Nanobody replacements against a phytoplasma DUF2963 protein

A lone tryptophan, set among tyrosines and lysines on a surface built largely of strands, marked the binding site on this target, a DUF2963 domain-containing protein from Candidatus Phytoplasma sp. AldY-WA1. All structures and effects on binding described here were computed, not measured.

Target sequence: MKFKKHTRKHGYKIIEEYNSNNQLIKQTTYYTDDKTIWYITEYNEHGKLIKETTYNFDGTINCIKEFNEDKKIIKKTCYYFNYKTI

Starting nanobody: QVQLVESGGGLVQTGDSLRLSCAASGRTLYESDLGWFRQAPGKERELVAAITSYTGSTYYADFAKGRFTISRDNAKNMLYLRMSSLKPEDTAVYYCAADNPDLPFNPEKLYDYWGQGTQVTVSS

In silico complex, binder last:
Amino acid sequence: MKFKKHTRKHGYKIIEEYNSNNQLIKQTTYYTDDKTIWYITEYNEHGKLIKETTYNFDGTINCIKEFNEDKKIIKKTCYYFNYKTI
Amino acid sequence: QVQLVESGGGLVQTGDSLRLSCAASGRTLYESDLGWFRQAPGKERELVAAITSYTGSTYYADFAKGRFTISRDNAKNMLYLRMSSLKPEDTAVYYCAADNPDLPFNPEKLYDYWGQGTQVTVSS
Repeated sequence: MKFKKHTRKHGYKIIEEYNSNNQLIKQTTYYTDDKTIWYITEYNEHGKLIKETTYNFDGTINCIKEFNEDKKIIKKTCYYFNYKTI
Repeated sequence: QVQLVESGGGLVQTGDSLRLSCAASGRTLYESDLGWFRQAPGKERELVAAITSYTGSTYYADFAKGRFTISRDNAKNMLYLRMSSLKPEDTAVYYCAADNPDLPFNPEKLYDYWGQGTQVTVSS
């Protein structure tokens, strides 16, 4: 990892991590509190999406998706949680 | 193909409660992450509440905490937003949104499918 960059898209905080060749390798997107991770996307050294992790509000993992070169899911690991009633 | 249709909006008084519904067609919602957004005139669209697909974990914007409840009914293919203690500043068009679980996240869209919106007007 060479450096991190803080950006915003539509008001949402995004931290981007780059390798020594200035290629994006990781992107972290936050909910509107700028602290709760919404999800993380990871890329290989060729700029290809390889992994996406979606998080619950308490910081635990909801789902991990792994992708092939055509952006198709090849593995999905999801964790169940009790439905919260109104 | 995929359609989201909000309902339950209207004109209400300060302090009232209201339940918004979002009916989906063309796709089942049970694997989708879902959210409610709102947009007041002259303002950017903002997240109200979100609910995850598998864990059912919920997130609320600060203005919604303690007053609004997001829920889903996968059997009916429905998303709900129960709003209580409504204030004039809650006046906005409310939108439901759903991702396509087969596509990667797109930070420009946040969600892949959006409804047309339902107006909520809260008088003083």

Residues were numbered sequentially along each chain, without an antibody numbering scheme. Each candidate was made from the current lead, the best design up to that point, and compared with it.

1. S53T added a methyl group to the binder's Ser53, a CDR2 residue that grazed the target's Asn62. Binding-wise, the variant was predicted to be essentially unchanged. Threonine made the same glancing contact, while the binder's Thr52 traded packing on Asn62 for packing on the target's Phe57. There seemed to be room for the methyl but little use for it, and the starting design remained the current lead.

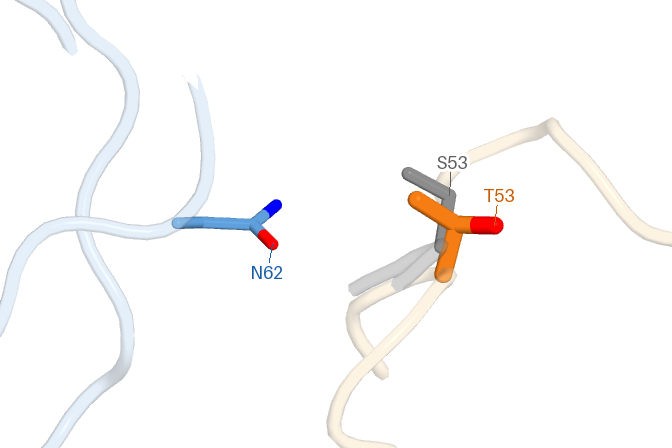
S53T beside the target's Asn62, with the old side chain gray, the new one orange and target residues blue. In every panel, a dashed line is a polar contact in that particular model; some don't hold up in repeat predictions, and the text doesn't count them.

2. Y54M replaced the binder's Tyr54, in CDR2, which lay against the target's Cys63, Cys78 and Tyr80 and made a backbone hydrogen bond with Phe81. The candidate was modelled as on par with the current lead and was not kept. Methionine covered the same cysteines and tyrosine, and its backbone bonded to the target's Asn62 instead. A flexible hydrophobic chain apparently suited this patch as well as a ring.

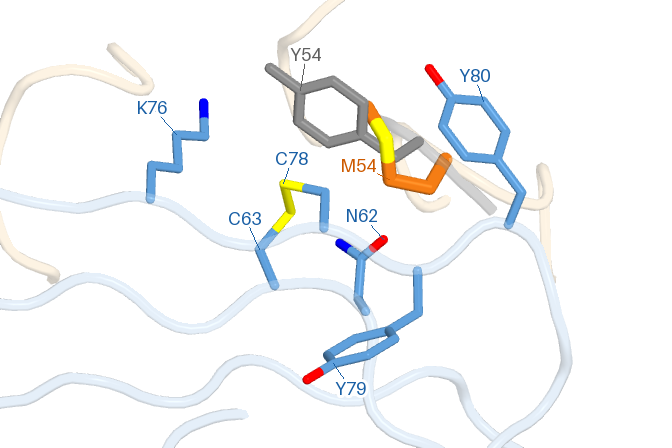
Y54M with the target's Asn62, Cys63, Cys78 and Tyr80.

3. Y54K came with P101S, L103E and P107F in CDR3. The binder's Tyr54 had covered the cysteine patch, Pro101 had bonded through its backbone to the target's Lys65, Leu103 had brushed that lysine, and Pro107 had rested on the target's Lys9. Predicted binding dropped, and the set was discarded. No reliable pose emerged, so the new contacts were unknown. A charge on the hydrophobic patch or bulk at position 107 might have hurt, but no replacement could be singled out.

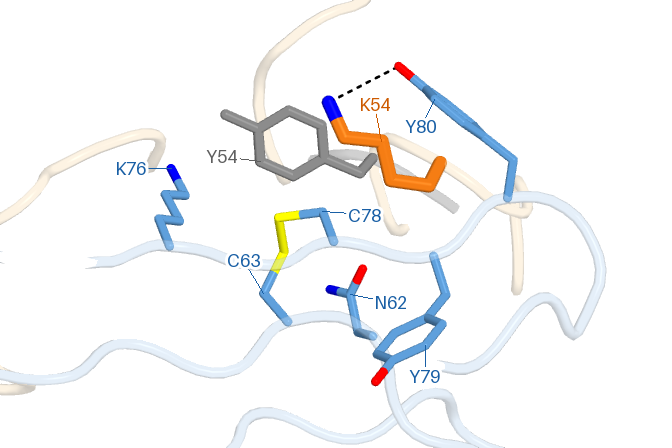
Y54K with the target's Cys63, Cys78, Tyr80 and neighbours.

4. D99N changed the binder's Asp99, a CDR3 residue with no lasting target contact. With this replacement, the modelled hold on the target tightened, and the candidate became the current lead. Asn99 only grazed the target's Tyr39, but the binder's Ser53 gained a hydrogen bond to the target's Asn62, and its Pro107 reached the target's Ile14. Losing a charge while keeping the shape may have helped the loops settle.

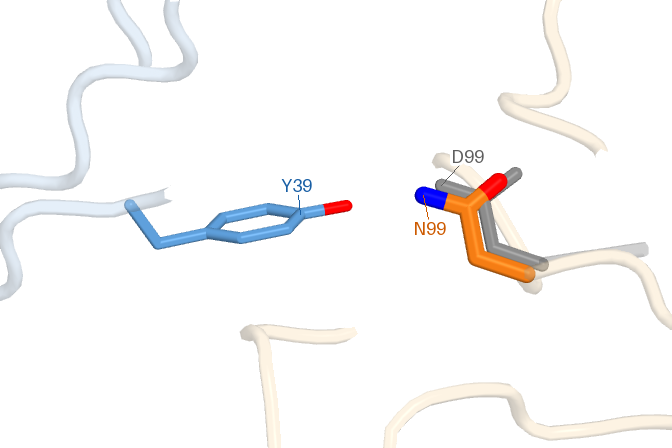
D99N near the target's Tyr39.

5. T55W replaced the binder's Thr55, in CDR2, which hydrogen-bonded to the target's Asn56 and Asn62. In comparison to the current lead, the candidate showed no real change in predicted affinity and was set aside. Tryptophan gave up those bonds and leaned on the target's Tyr80, while the backbone of the binder's Ser53 bonded to Asn62. The new contacts plausibly balanced the lost ones.

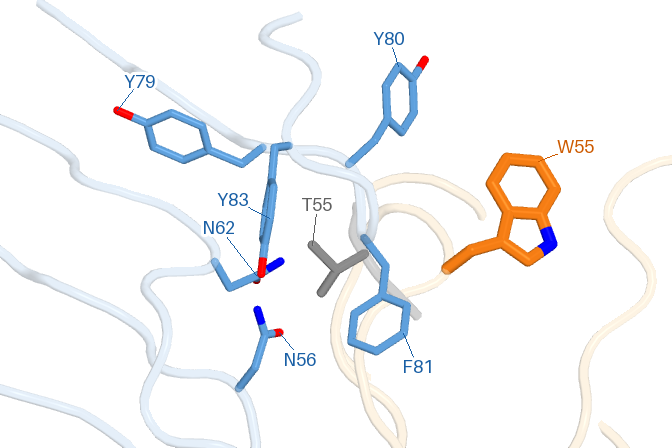
T55W among the target's Asn56, Asn62, Tyr80 and Phe81.

6. D33Y in CDR1 was combined with N99D, F105Y and P107V in CDR3. The binder's Asp33 had hydrogen-bonded to the target's Tyr39, which Asn99 grazed. The binder's Phe105 had touched the target's Thr29, Tyr39 and Glu52, and Pro107 had lain on Lys9 and Ile14. The variant was predicted to be just as able to bind, so the current lead stood. The binder's Tyr33 and Tyr105 both met the target's Trp38, Val107 kept proline's partners and added a backbone bond to Tyr39, and Asp99 made no lasting contact. These gains may have offset the loss of Asn99.

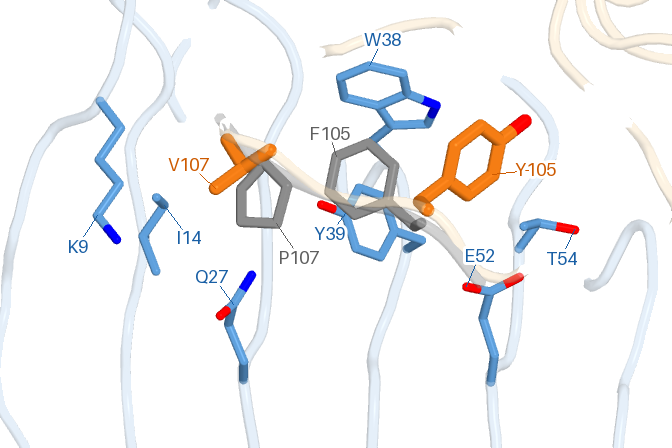
P107V and F105Y with the target's Lys9, Ile14, Trp38, Tyr39 and Glu52.

7. P107E put an acid in place of the binder's Pro107, which sat against the target's Lys9 and Ile14. Binding-wise, the variant was predicted to be severely impaired, and it was dropped. It could not be placed on the target with confidence. Although a nearby lysine might seem to invite glutamate, a long, charged side chain probably fitted poorly beside the hydrophobic Ile14.

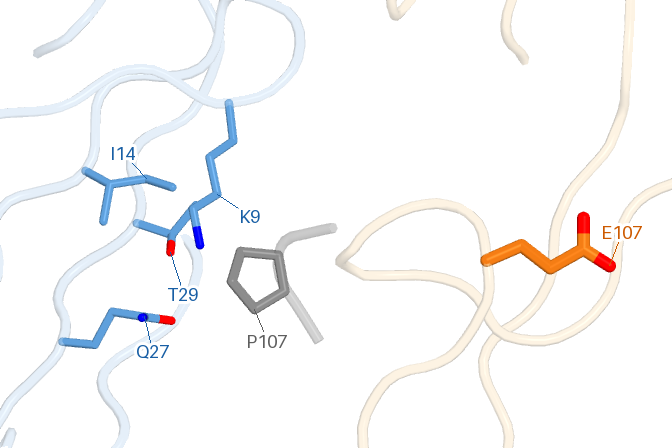
P107E laid onto the earlier design's pose, with the target's Lys9, Ile14, Gln27 and Thr29.

8. E31K reversed the charge of the binder's Glu31, in CDR1, which formed a salt bridge with the target's Lys76. The candidate was computed to bind about as tightly as the current lead, which stayed in place. Lysine found no stable partner. The bridge was probably worth little, as is common for ion pairs exposed to water.

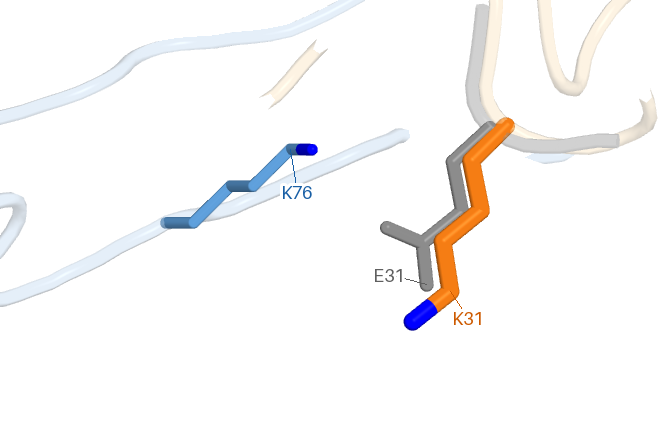
E31K near the target's Lys76.

9. S53N lengthened the binder's Ser53, by then hydrogen-bonded to the target's Asn62. Binding held steady in the prediction, and the replacement was not adopted. Asparagine kept that bond, although the binder's Thr55 lost its bonds to Asn62 and Thr52 lost its bond to the target's Asn56. This polar network seemed able to loosen at little cost.

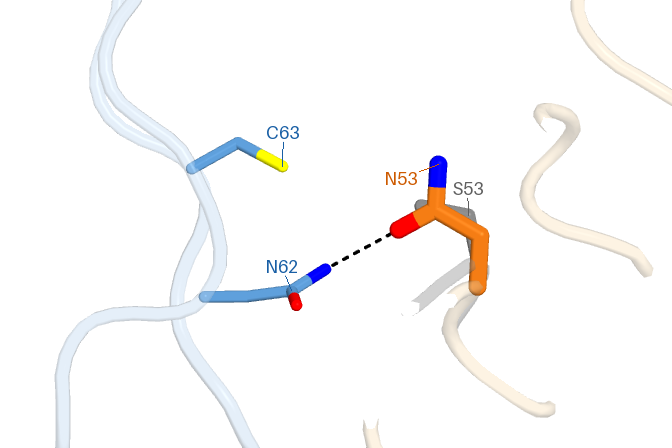
S53N with the target's Asn62 and Cys63.

10. P107S exchanged the binder's Pro107, still resting on the target's Lys9 and Ile14, for serine. With it, the modelled hold on the target tightened greatly, making this candidate the current lead. Serine only lightly touched the target's Lys9, His10, Ile14, Gln27 and Thr29, while the binder's Leu110 gained packing on His10. The salt bridge from the binder's Glu31 disappeared. Such light contacts hardly explained the gain, but a small, uncharged residue free of proline's ring may have let CDR3 seat better.

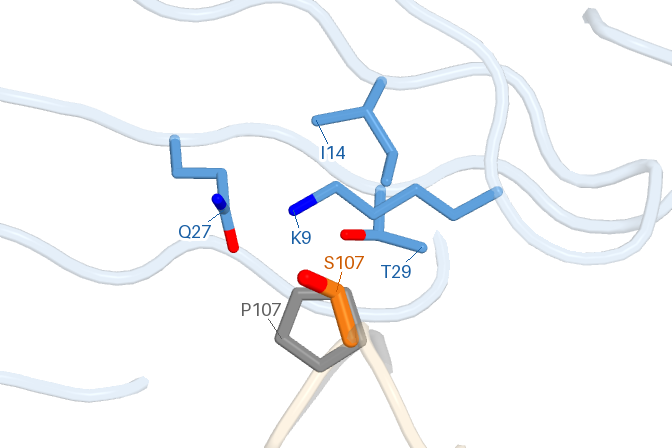
P107S with the target's Lys9, Ile14, Gln27 and Thr29.

11. L34N, S53A, F105H and L110V were made together. The binder's Leu34, in CDR1, had no regular target contact, and Ser53 bonded to the target's Asn62. In CDR3, Phe105 lay on the target's Thr29, Trp38 and Tyr39 with a backbone bond to Glu52, and Leu110 lay on His10, Tyr12 and Trp38. Compared with the current lead, the candidate showed a gain in predicted affinity and took its place. The binder's Asn34 stayed out of contact, Ala53 kept only a backbone bond to Asn62, and Val110 kept leucine's partners. His105 left Thr29 but retained the other contacts and added a side-chain hydrogen bond to Glu52. A polar ring plausibly suited a spot between aromatics and an acid, though the credit belonged to the set.

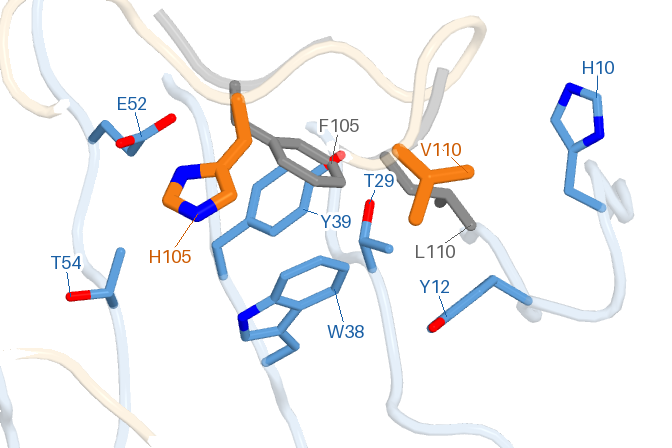
F105H and L110V with the target's His10, Tyr12, Trp38, Tyr39 and Glu52.

12. D33W was combined with P104Y, E108N and V110Y in CDR3. The binder's Asp33 now hydrogen-bonded to the target's Trp38, and Pro104 rested on the target's Leu49 and Phe67. The binder's Glu108 formed a salt bridge with the target's Lys9, and Val110 touched His10, Tyr12 and Trp38. The variant was predicted to be far less able to bind and was rejected. Trp33 spread across the target's Tyr31, Trp38, Thr54, Tyr55 and Asn62, and Tyr104 reached Lys71. However, Asn108 lost the salt bridge, Tyr110 left His10 and Tyr12, and the binder's His105 came off Trp38. The added bulk may have disturbed a close fit, but the causes could not be separated.

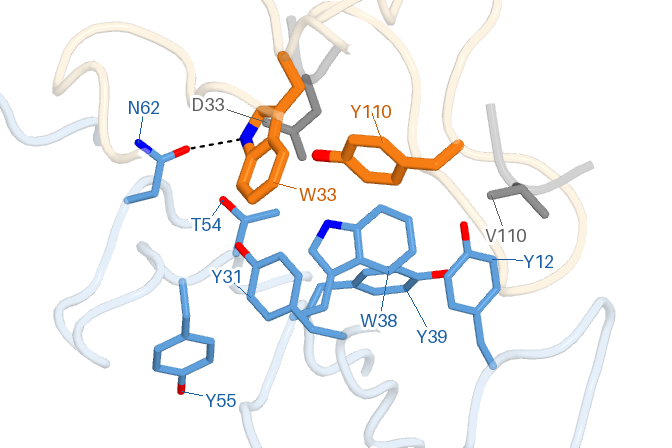
D33W and V110Y with the target's Tyr12, Tyr31, Trp38, Tyr39 and Asn62.

13. A53Y enlarged the binder's Ala53, whose backbone bonded to the target's Asn62. Binding-wise, the variant was predicted to be badly impaired, so alanine stayed. Tyrosine kept the bond and lay on the target's Cys63 and Cys78, but the binder's Tyr54 lost Cys63, and its Tyr59 lost a bond to the backbone of the target's Thr32. Where smaller residues had been tolerated, the ring probably competed with its neighbour and shifted CDR2.

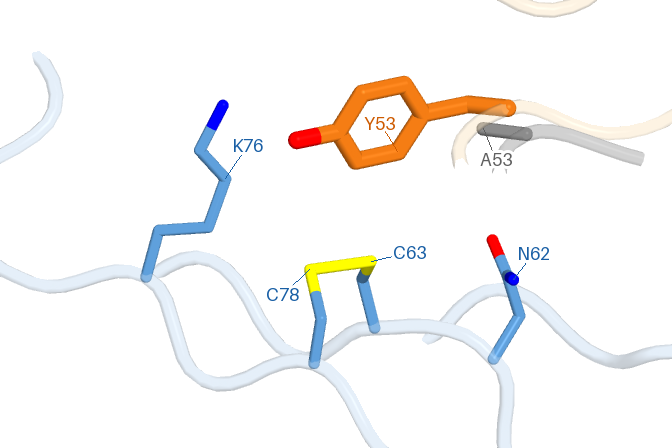
A53Y with the target's Asn62, Cys63, Lys76 and Cys78.

14. Y30V shrank the binder's Tyr30, a CDR1 residue that just brushed the target's Tyr80. The candidate was modelled as level with the current lead and was not carried forward. Valine made no lasting contact, suggesting that the ring had contributed little.

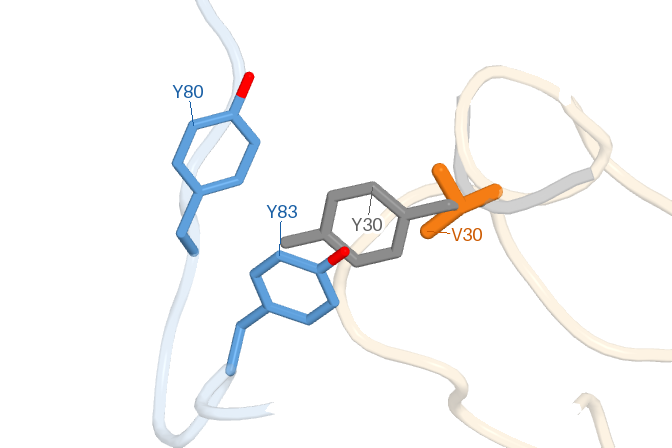
Y30V near the target's Tyr80 and Tyr83.

15. H105R replaced the binder's His105, which lay against the target's Trp38 and Tyr39 and hydrogen-bonded to Glu52. Predicted binding fell, and histidine was retained. Arginine kept the backbone bond and still touched Tyr39 and Glu52, but lost Trp38 and the side-chain bond, and formed no salt bridge. The binder's Asp33 also lost its bond to Trp38. The spot seemed to favor a ring over a long, positive chain.

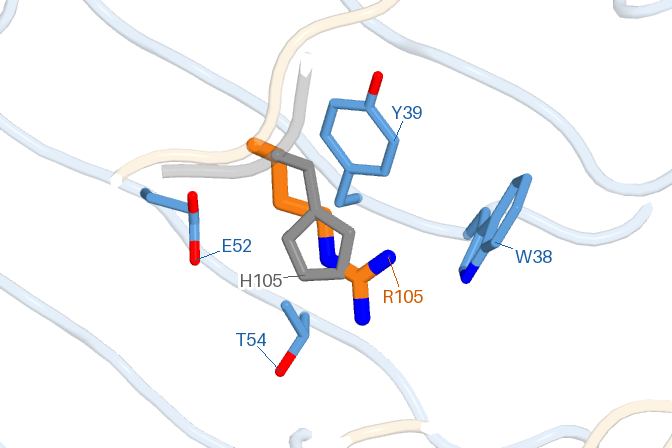
H105R with the target's Trp38, Tyr39, Glu52 and Thr54.

16. Y30I substituted isoleucine for the binder's Tyr30, which skimmed the target's Tyr80. The modelled hold on the target was about the same, and the current lead stood. Like valine, isoleucine found no regular partner, as would fit a position at the rim of the interface.

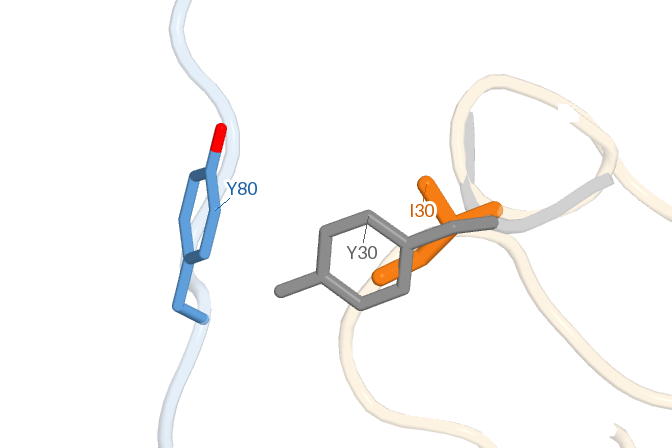
Y30I near the target's Tyr80.

The best design overall was candidate 11, carrying L34N, S53A, D99N, F105H, P107S and L110V. It was predicted to bind far better than the start, with a confidently modelled interface.

Final nanobody: QVQLVESGGGLVQTGDSLRLSCAASGRTLYESDNGWFRQAPGKERELVAAITAYTGSTYYADFAKGRFTISRDNAKNMLYLRMSSLKPEDTAVYYCAANNPDLPHNSEKVYDYWGQGTQVTVSS

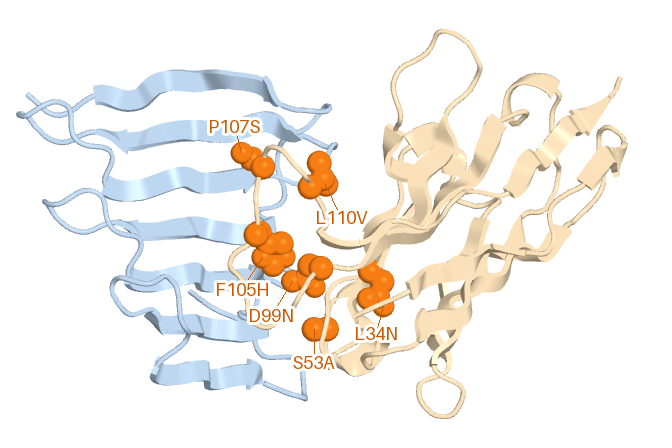
The whole final complex, with the target pale blue, the binder pale orange and the side chains that differ from the start as orange spheres.

In CDR3, the predictions favored a small, uncharged serine at position 107 and, less strongly, asparagine over aspartate at 99. They favored a ring at 105, against the target's Trp38 and Tyr39, where histidine could also bond to Glu52. The best design set an aliphatic residue at 110 and Tyr111 around Trp38, paired Glu108 with the target's Lys9, and placed Pro104 on the target's Leu49 and Phe67, although none of these was tested alone.

In CDR2, the predictions favored a modest side chain at 53 and accepted tyrosine or methionine at 54, over the target's Cys63, Cys78 and Tyr80. The binder's Tyr59, never varied, lay along the target's Tyr31 to Asp33 and Phe57. Binder positions 30, 31 and 55 tolerated the replacements tried. The predictions argued against glutamate at 107, tyrosine at 53, arginine at 105, and the combination of large rings at 33, 104 and 110 with loss of the acid at 108.